Designing a minibinder against a carrier domain-containing protein from Methylobacteriaceae

Target sequence, possibly one domain of the protein: MELTDADRIEEYIAGFISKELGIPESDVDYDLNFGAFGLSSMSGMKLVGRLEEELQTKIKPSMLFENPTISKLAEAIAARGSTSNAA

Starting binder: SKEFDSASEFMKYLEENEEEKKKEGGVAIEFEDDGGPWFFIYHKGEKTLLDPAEAKELLKKIMSEEDVEKLFENPDEEIVKKAQDAINEYLNQ

Predicted complex (target, then binder):
């Protein structure tokens, strides 16, 4: 499955957060601000860097702080990477 | 005045400049194209990254509103140094 769909990007992010924080993926809240459940801005930037590699695209640092939840970040990334393809 | 259109490049830059930043008091203020300043803070052996919203909230506690506005809208070397000094003073109180 290609990592160009918002749902797949959400799953990728949730998996990263699960490993980074040591919590089950089922406990990862897709609508809670990253800082509120303990993800540092440092870890968030590492995540975005991993997404850049997986998607082979550049993602600005500002996208993370403007979209500080799994749902928002995944939607924003999908909109930039493949919105024309998804419509 | 660095411009970063990639999170990977931004983080690589911060990591590569870590030792210089520790010598200069441990506070780096880095700008990216479409956002405000990010703070990379090295204090007591810990690294902290603040995004522009977090940075603004910190600065509002320790600098005048005018100085915060200048840092975010029309920065120069003087205001950057002033912000770095203010953060160091705050962290060492």
């Amino acid at each position: 499955m290609e990592l160009t769909d918002a749902d797949r990007i959400e799953e990728y992010i949730a998996g990263f957060i699960s490993k980074e924080l040591g919590i089950p993926e089922s406990d990862v809240d897709y609508d809670l601000n990253f800082g509120a459940f303990g993800l540092s801005s440092m870890s968030g930037m590492k995540l975005v860097g991993r997404l850049e590699e997986e998607l082979q695209t550049k993602i600005k640092p500002s996208m993370l702080f403007e979209n500080p939840t799994i749902s928002k970040l995944a939607e924003a990334i999908a909109a930039r990477g493949s919105t024309s393809n998804a419509a | 005045s660095k411009e970063f259109d990639s999170a990977s490049e931004f983080m690589k830059y911060l990591e590569e400049n870590e030792e210089e930043k520790k010598k200069e008091g441990g506070v780096a203020i880095e700008f990216e194209d479409d956002g405000g300043p990010w703070f990379f803070i090295y204090h007591k052996g810990e690294k902290t990254l603040l995004d522009p919203a977090e940075a603004k909230e910190l600065l509002k506690k320790i600098m005048s509103e005018e100085d915060v506005e200048k840092l975010f809208e029309n920065p120069d070397e003087e205001i950057v140094k002033k912000a770095q000094d203010a953060i160091n003073e705050y962290l060492n109180q």

Every structure and binding effect described here comes from computation, not from experiment.

What happens with F10S/M11R/E32L, two swaps in the binder's first helix and one in a loop? The mutant ranks far worse than the start and has no reliable docked position. F10 and M11 had covered the target's M42, M45 and P61, while E32 hydrogen-bonded to target S62. A small serine and a charged arginine probably suit that greasy surface poorly, though no single swap can be blamed.

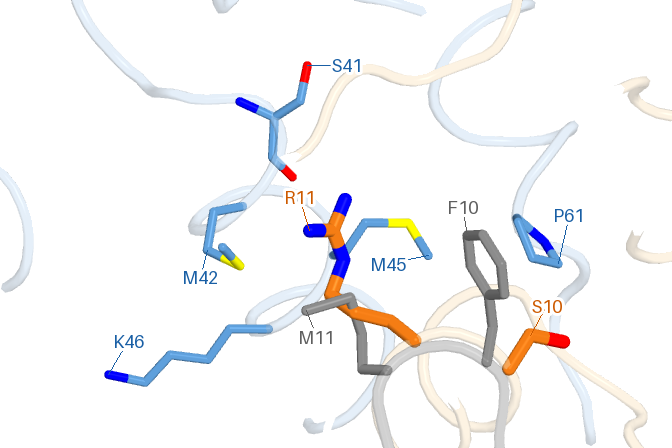
M11R and F10S, overlaid on the earlier pose near target M42, M45 and P61, with old side chains gray, new ones orange and target residues blue. Only one of the repeated predictions is pictured each time, with dashes for its possible hydrogen bonds; the text counts only contacts that most of the models share.

What about K21L/E30N, in the first helix and second strand? It outperforms the start in silico and becomes the current lead. Neither position holds a lasting contact with the target, before or after. Elsewhere, binder L14 and F31 now reach target M42 and M45, while D5, S6 and A7 give up some contacts, so the benefit may come from a shift in seating.

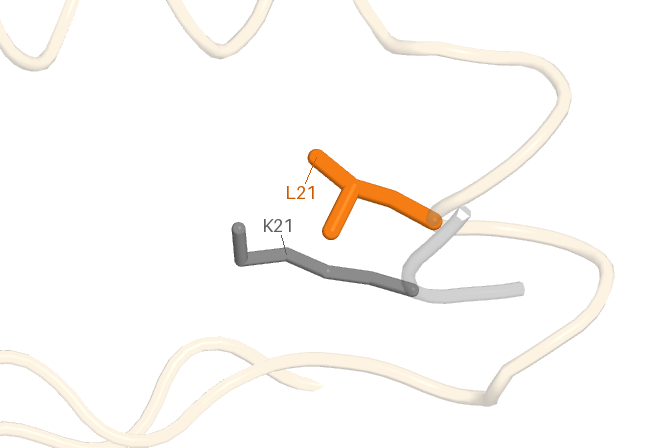
K21L, with the old binder overlaid on the new pose and no target residue near enough to draw.

How does S8R/D51N fare, in the first helix and a loop? It is a poorer predicted binder than the current lead. R8 forms a salt bridge with target E52 but loses serine's hydrogen bond to the backbone of target G49, and N51 lacks the bond to target S41. Binder L14 and F31 also lose their packing, which the new charge pair may not repay.

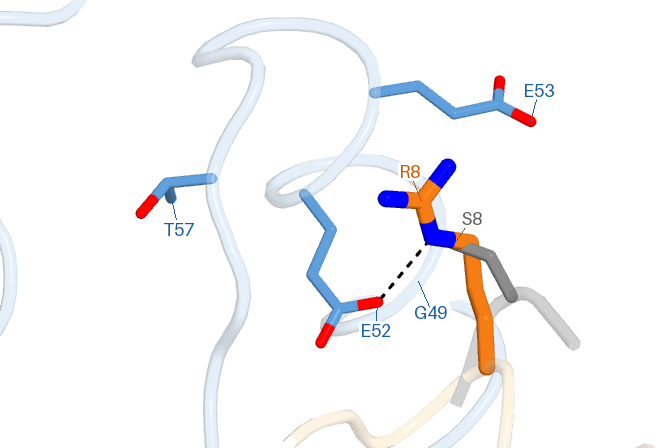
S8R beside target G49, E52 and E53.

Suppose methionines enter the third strand and second helix, as W38M/P52M? This is predicted to weaken binding greatly. W38 spanned target M45, P61 and F65; M38 trades M45 for target S62, and M52 loses proline's contact with F65. A flexible chain is probably a poor substitute for a broad, rigid ring here.

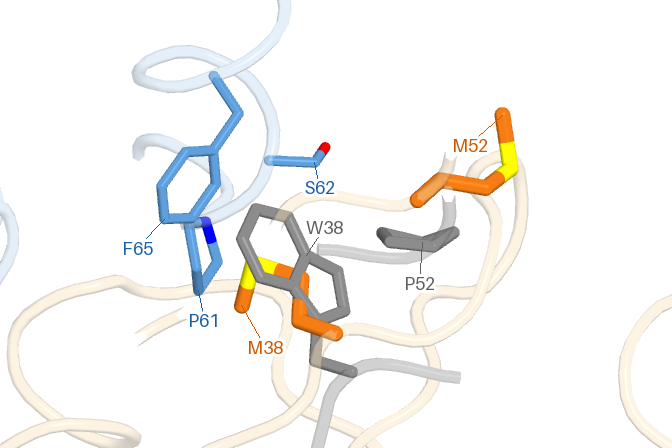
W38M and P52M near target P61, S62 and F65, with the old binder overlaid on the new pose.

What does F40W/D51L do, in the third strand and a loop? It underperforms badly in silico, and the binder cannot be placed with confidence. F40 lay against target M42, while D51 bonded to target S41 and touched F65. Tryptophan may crowd the site, and a leucine side chain cannot make that hydrogen bond.

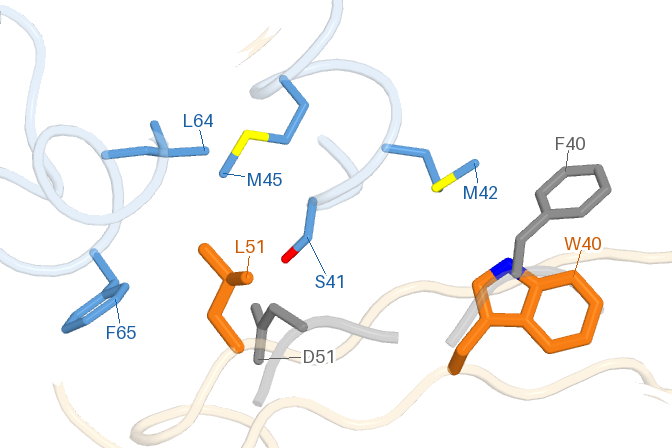
D51L and F40W with target S41, M42, M45 and F65.

And S6N/F10L/E32Y, spread over the first helix and two loops? This mutant ranks far worse, with no dependable complex to inspect. In the current lead, S6 grazes target E52, F10 rests on target M45, and E32 bonds through its backbone to target K58. Which swap matters most is unclear.

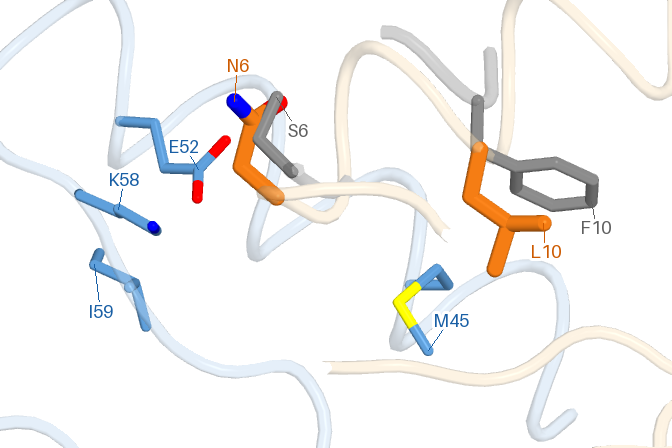
S6N and F10L near target M45, E52, K58 and I59.

How about M11E/E32M/F40A, in the first helix, a loop and the third strand? The combination is predicted to be very harmful and yields no trustworthy pose. M11 lay across target M42, M45 and K46, and F40 also met M42. Putting a charge beside those methionines while cutting a ring back to alanine plausibly strips their hydrophobic cover.

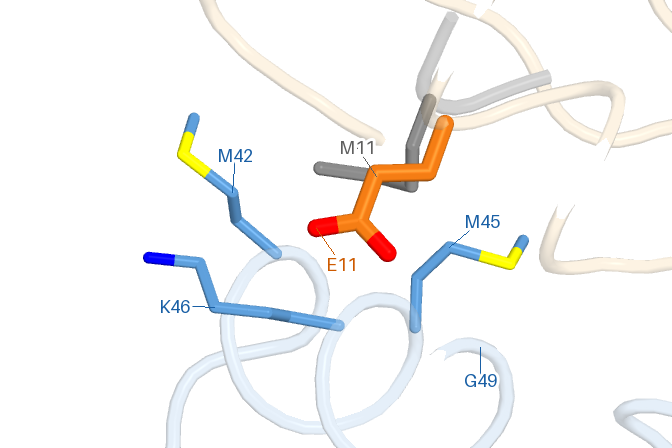
M11E with target M42, M45, K46 and G49.

What if the swaps stay hydrophobic, as with M11F/L49F in the first helix and fourth strand? The result is a far poorer predicted binder whose placement is uncertain. Both original side chains fitted against target M42 and M45, with L49 also touching target S41. Shape seems to matter as well as greasiness, and there may be no room for both rings.

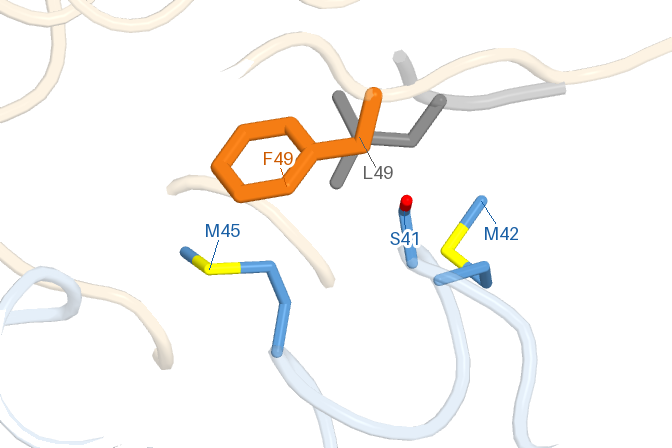
L49F beside target S41, M42 and M45.

Where does F40L/H43E/A53F land, with two swaps in the third strand and one in the second helix? It ranks better and takes over as the current lead. F53 reaches target F65, which alanine did not. L40 only brushes target M42, binder K47 now settles against that methionine, and position 43 stays out of steady contact. The aromatic pairing may help, but its effect is not isolated.

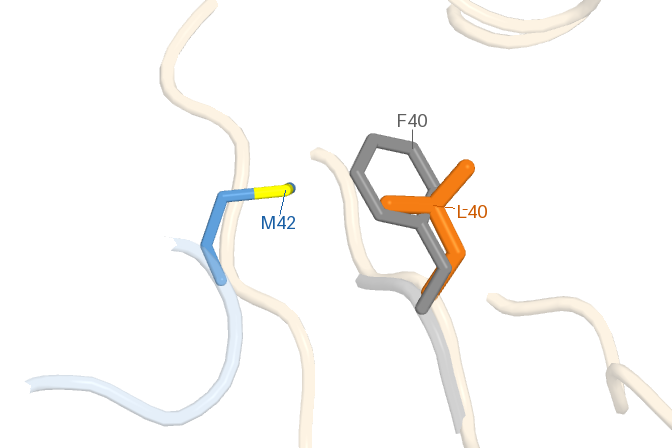
F40L next to target M42.

What comes of the neighboring loop swaps E32Q/D33V? Binding is predicted to weaken sharply. Position 32 loses its faint contact with target K58, and V33 touches target P61 in place of a backbone hydrogen bond to target K60. Binder F31 also leaves target M45 and P61, and D5 loses its salt bridge to K58, suggesting that this loop helps position the residues around it.

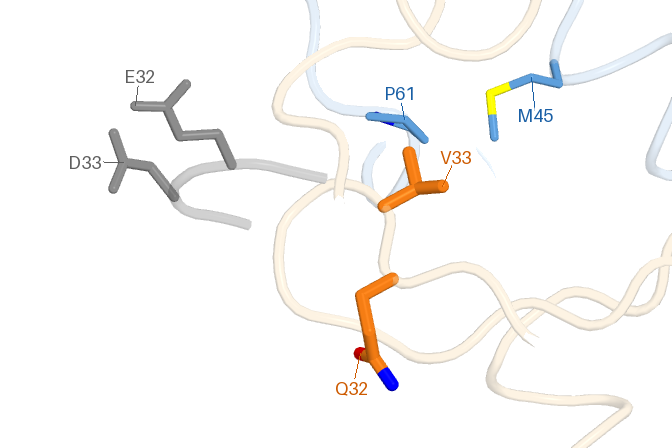
D33V and E32Q near target M45 and P61, with the old binder overlaid on the new pose.

What does K47L do on its own, in the fourth strand? It is predicted to strengthen binding and is carried into the current lead. The lysine lay against target M42, whereas leucine only skims it. Removing a charge near a hydrophobic patch could be favorable, but the contacts do not explain the gain.

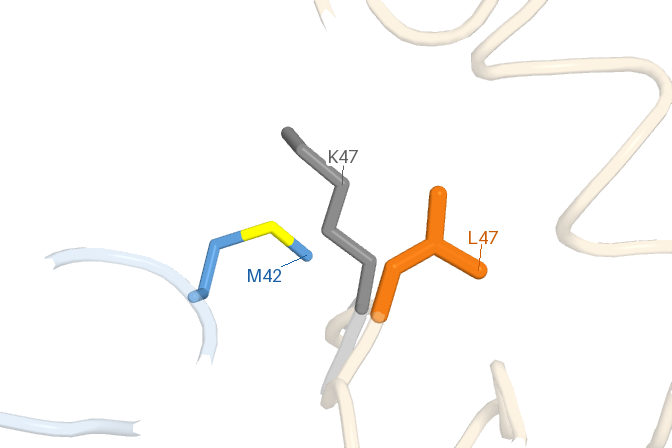
K47L next to target M42.

How does F10L/G35I/L71V compare, in the first helix, a loop and the third helix? It underperforms the current lead in silico. L10 still meets target M45, I35 gains target F65, and position 71 has no stable contact either way. However, binder D5, D33 and D34 lose contacts with target K58 and K60, perhaps because replacing the flexible glycine reshapes the loop.

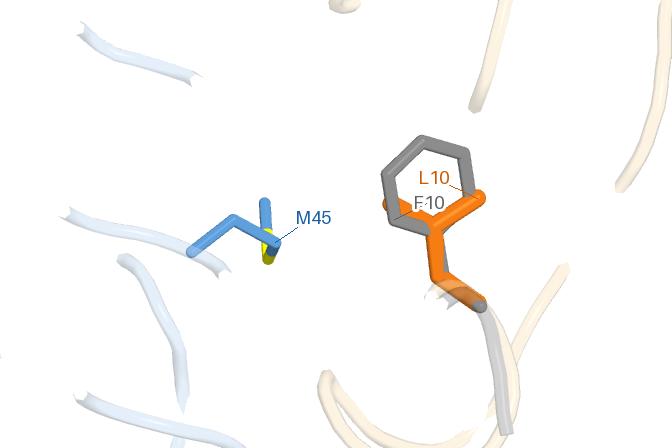
F10L beside target M45.

What about the single loop swap D34Q? It ranks worse. Aspartate nestled against target K60 and S62, hydrogen-bonding to both the side chain and backbone of S62. Glutamine keeps none of this, and the backbone bonds from binder D5 and D33 go too. The site appears to favor a short, charged acceptor.

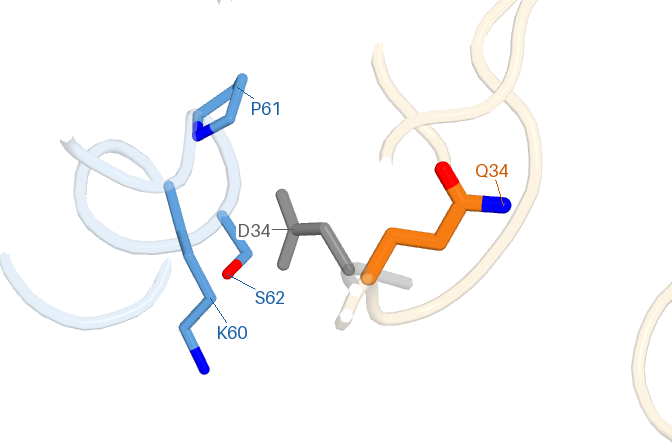
D34Q with target K60, P61 and S62.

And what of another loop aspartate, with D51N alone? This swap is predicted to be harmless, ranking about the same, and the current lead stands. Asparagine preserves both the hydrogen bond to target S41 and the contact with target F65, so the negative charge seems dispensable here.

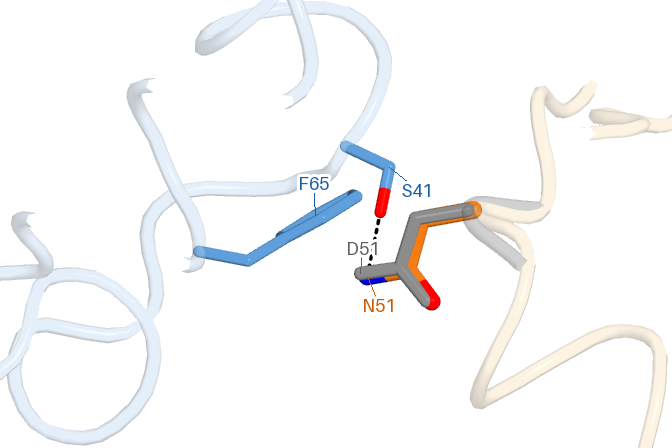
D51N with target S41 and F65.

What follows from S8T/F31L/E54S, in the first helix, second strand and second helix? It is a much poorer predicted binder. T8 still bonds to target E52 and L31 still covers target M45 and P61, but the shorter S54 no longer reaches target S41. Binder A7 loses its backbone bond to E52, and D33 and D34 lose contacts with target K60. These modest swaps may together unseat the polar rim.

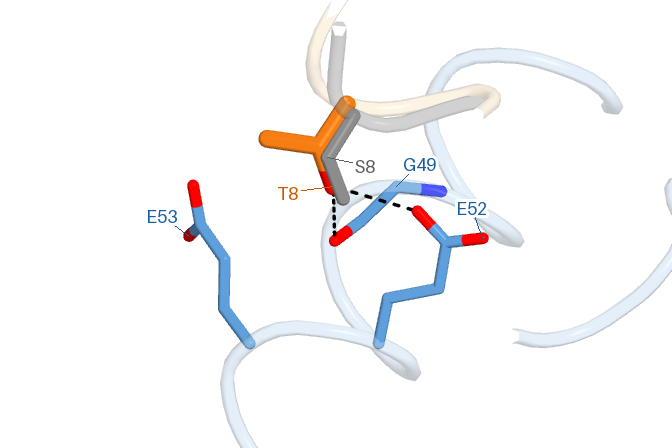
S8T beside target G49, E52 and E53.

What if the loop amide comes with a charge reversal in the third helix, as D51N/E69K? The ranking is essentially unchanged, and neither swap is kept. N51 maintains the contacts with target S41 and F65, while position 69 makes no lasting contact with either charge.

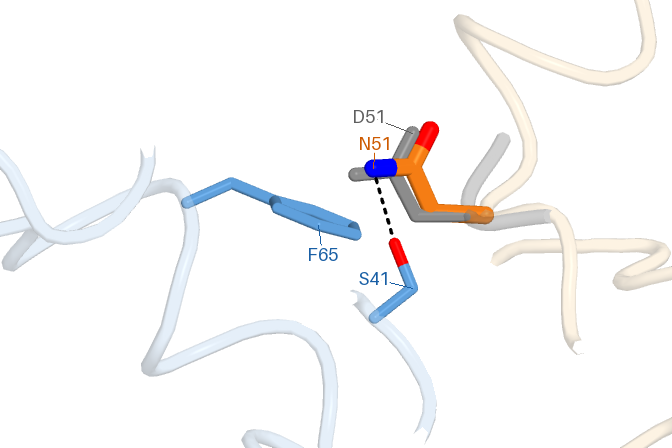
D51N, from D51N/E69K, near target S41 and F65.

And with the reversal in the first helix, as E16K/D51N? This mutant ranks worse than the current lead. N51 again holds target S41 and F65, and position 16 has no steady contact, yet binder M11 slips off target M42. Since D51N alone is neutral, E16K is the likelier cause, presumably acting indirectly.

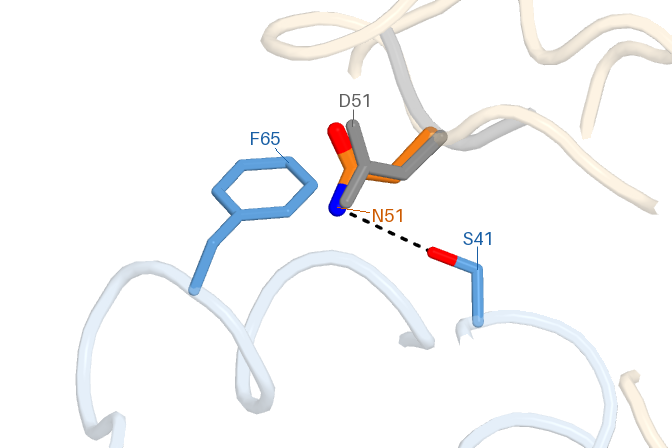
D51N, from E16K/D51N, near target S41 and F65.

The best design overall carries K21L/E30N/F40L/H43E/K47L/A53F. It ranks far better than the start, and its interface is predicted with confidence.

Final binder: SKEFDSASEFMKYLEENEEELKKEGGVAINFEDDGGPWFLIYEKGELTLLDPFEAKELLKKIMSEEDVEKLFENPDEEIVKKAQDAINEYLNQ

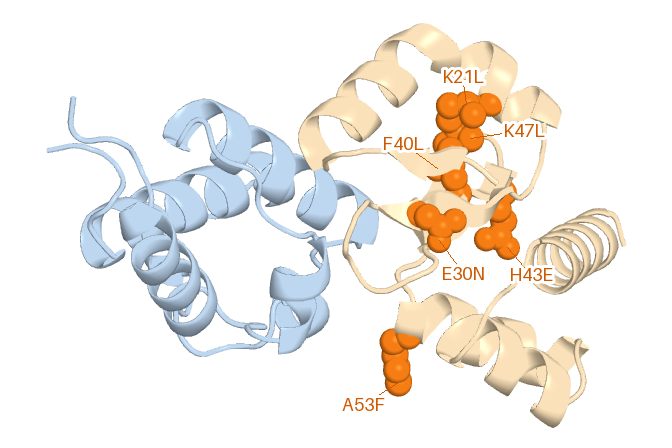
The whole final complex, with the target pale blue, the binder pale orange and side chains that differ from the start as orange spheres.

So what does this target want from a binder? The predictions favor a fitted hydrophobic cover over its M42, M45, P61 and F65, supplied by binder A7, F10, M11, L14, F31, W38, L49 and P52. They favor keeping a flexible nonpolar chain at 11, a broad aromatic at 38 and leucine at 49. Leucine is preferred to lysine at 47, while L40 and F53 have support only as part of a group, and F53 is not among the final design's steady contacts.

Around that core, the predictions favor well-placed hydrogen bonds: binder A7 and S8 to target E52, the backbones of binder D5, E32 and D33 to target K58 and K60, a short aspartate at 34 to target S62, and a glutamate at 54 with aspartate or asparagine at 51 to target S41. They argue against glutamine at 34. With less certainty, because the swaps came in combinations, they also argue against charges or larger rings facing the target's methionines, against giving up the rings at 38 and 52, and against branched hydrophobic residues at 33 and 35 in the binder's loop.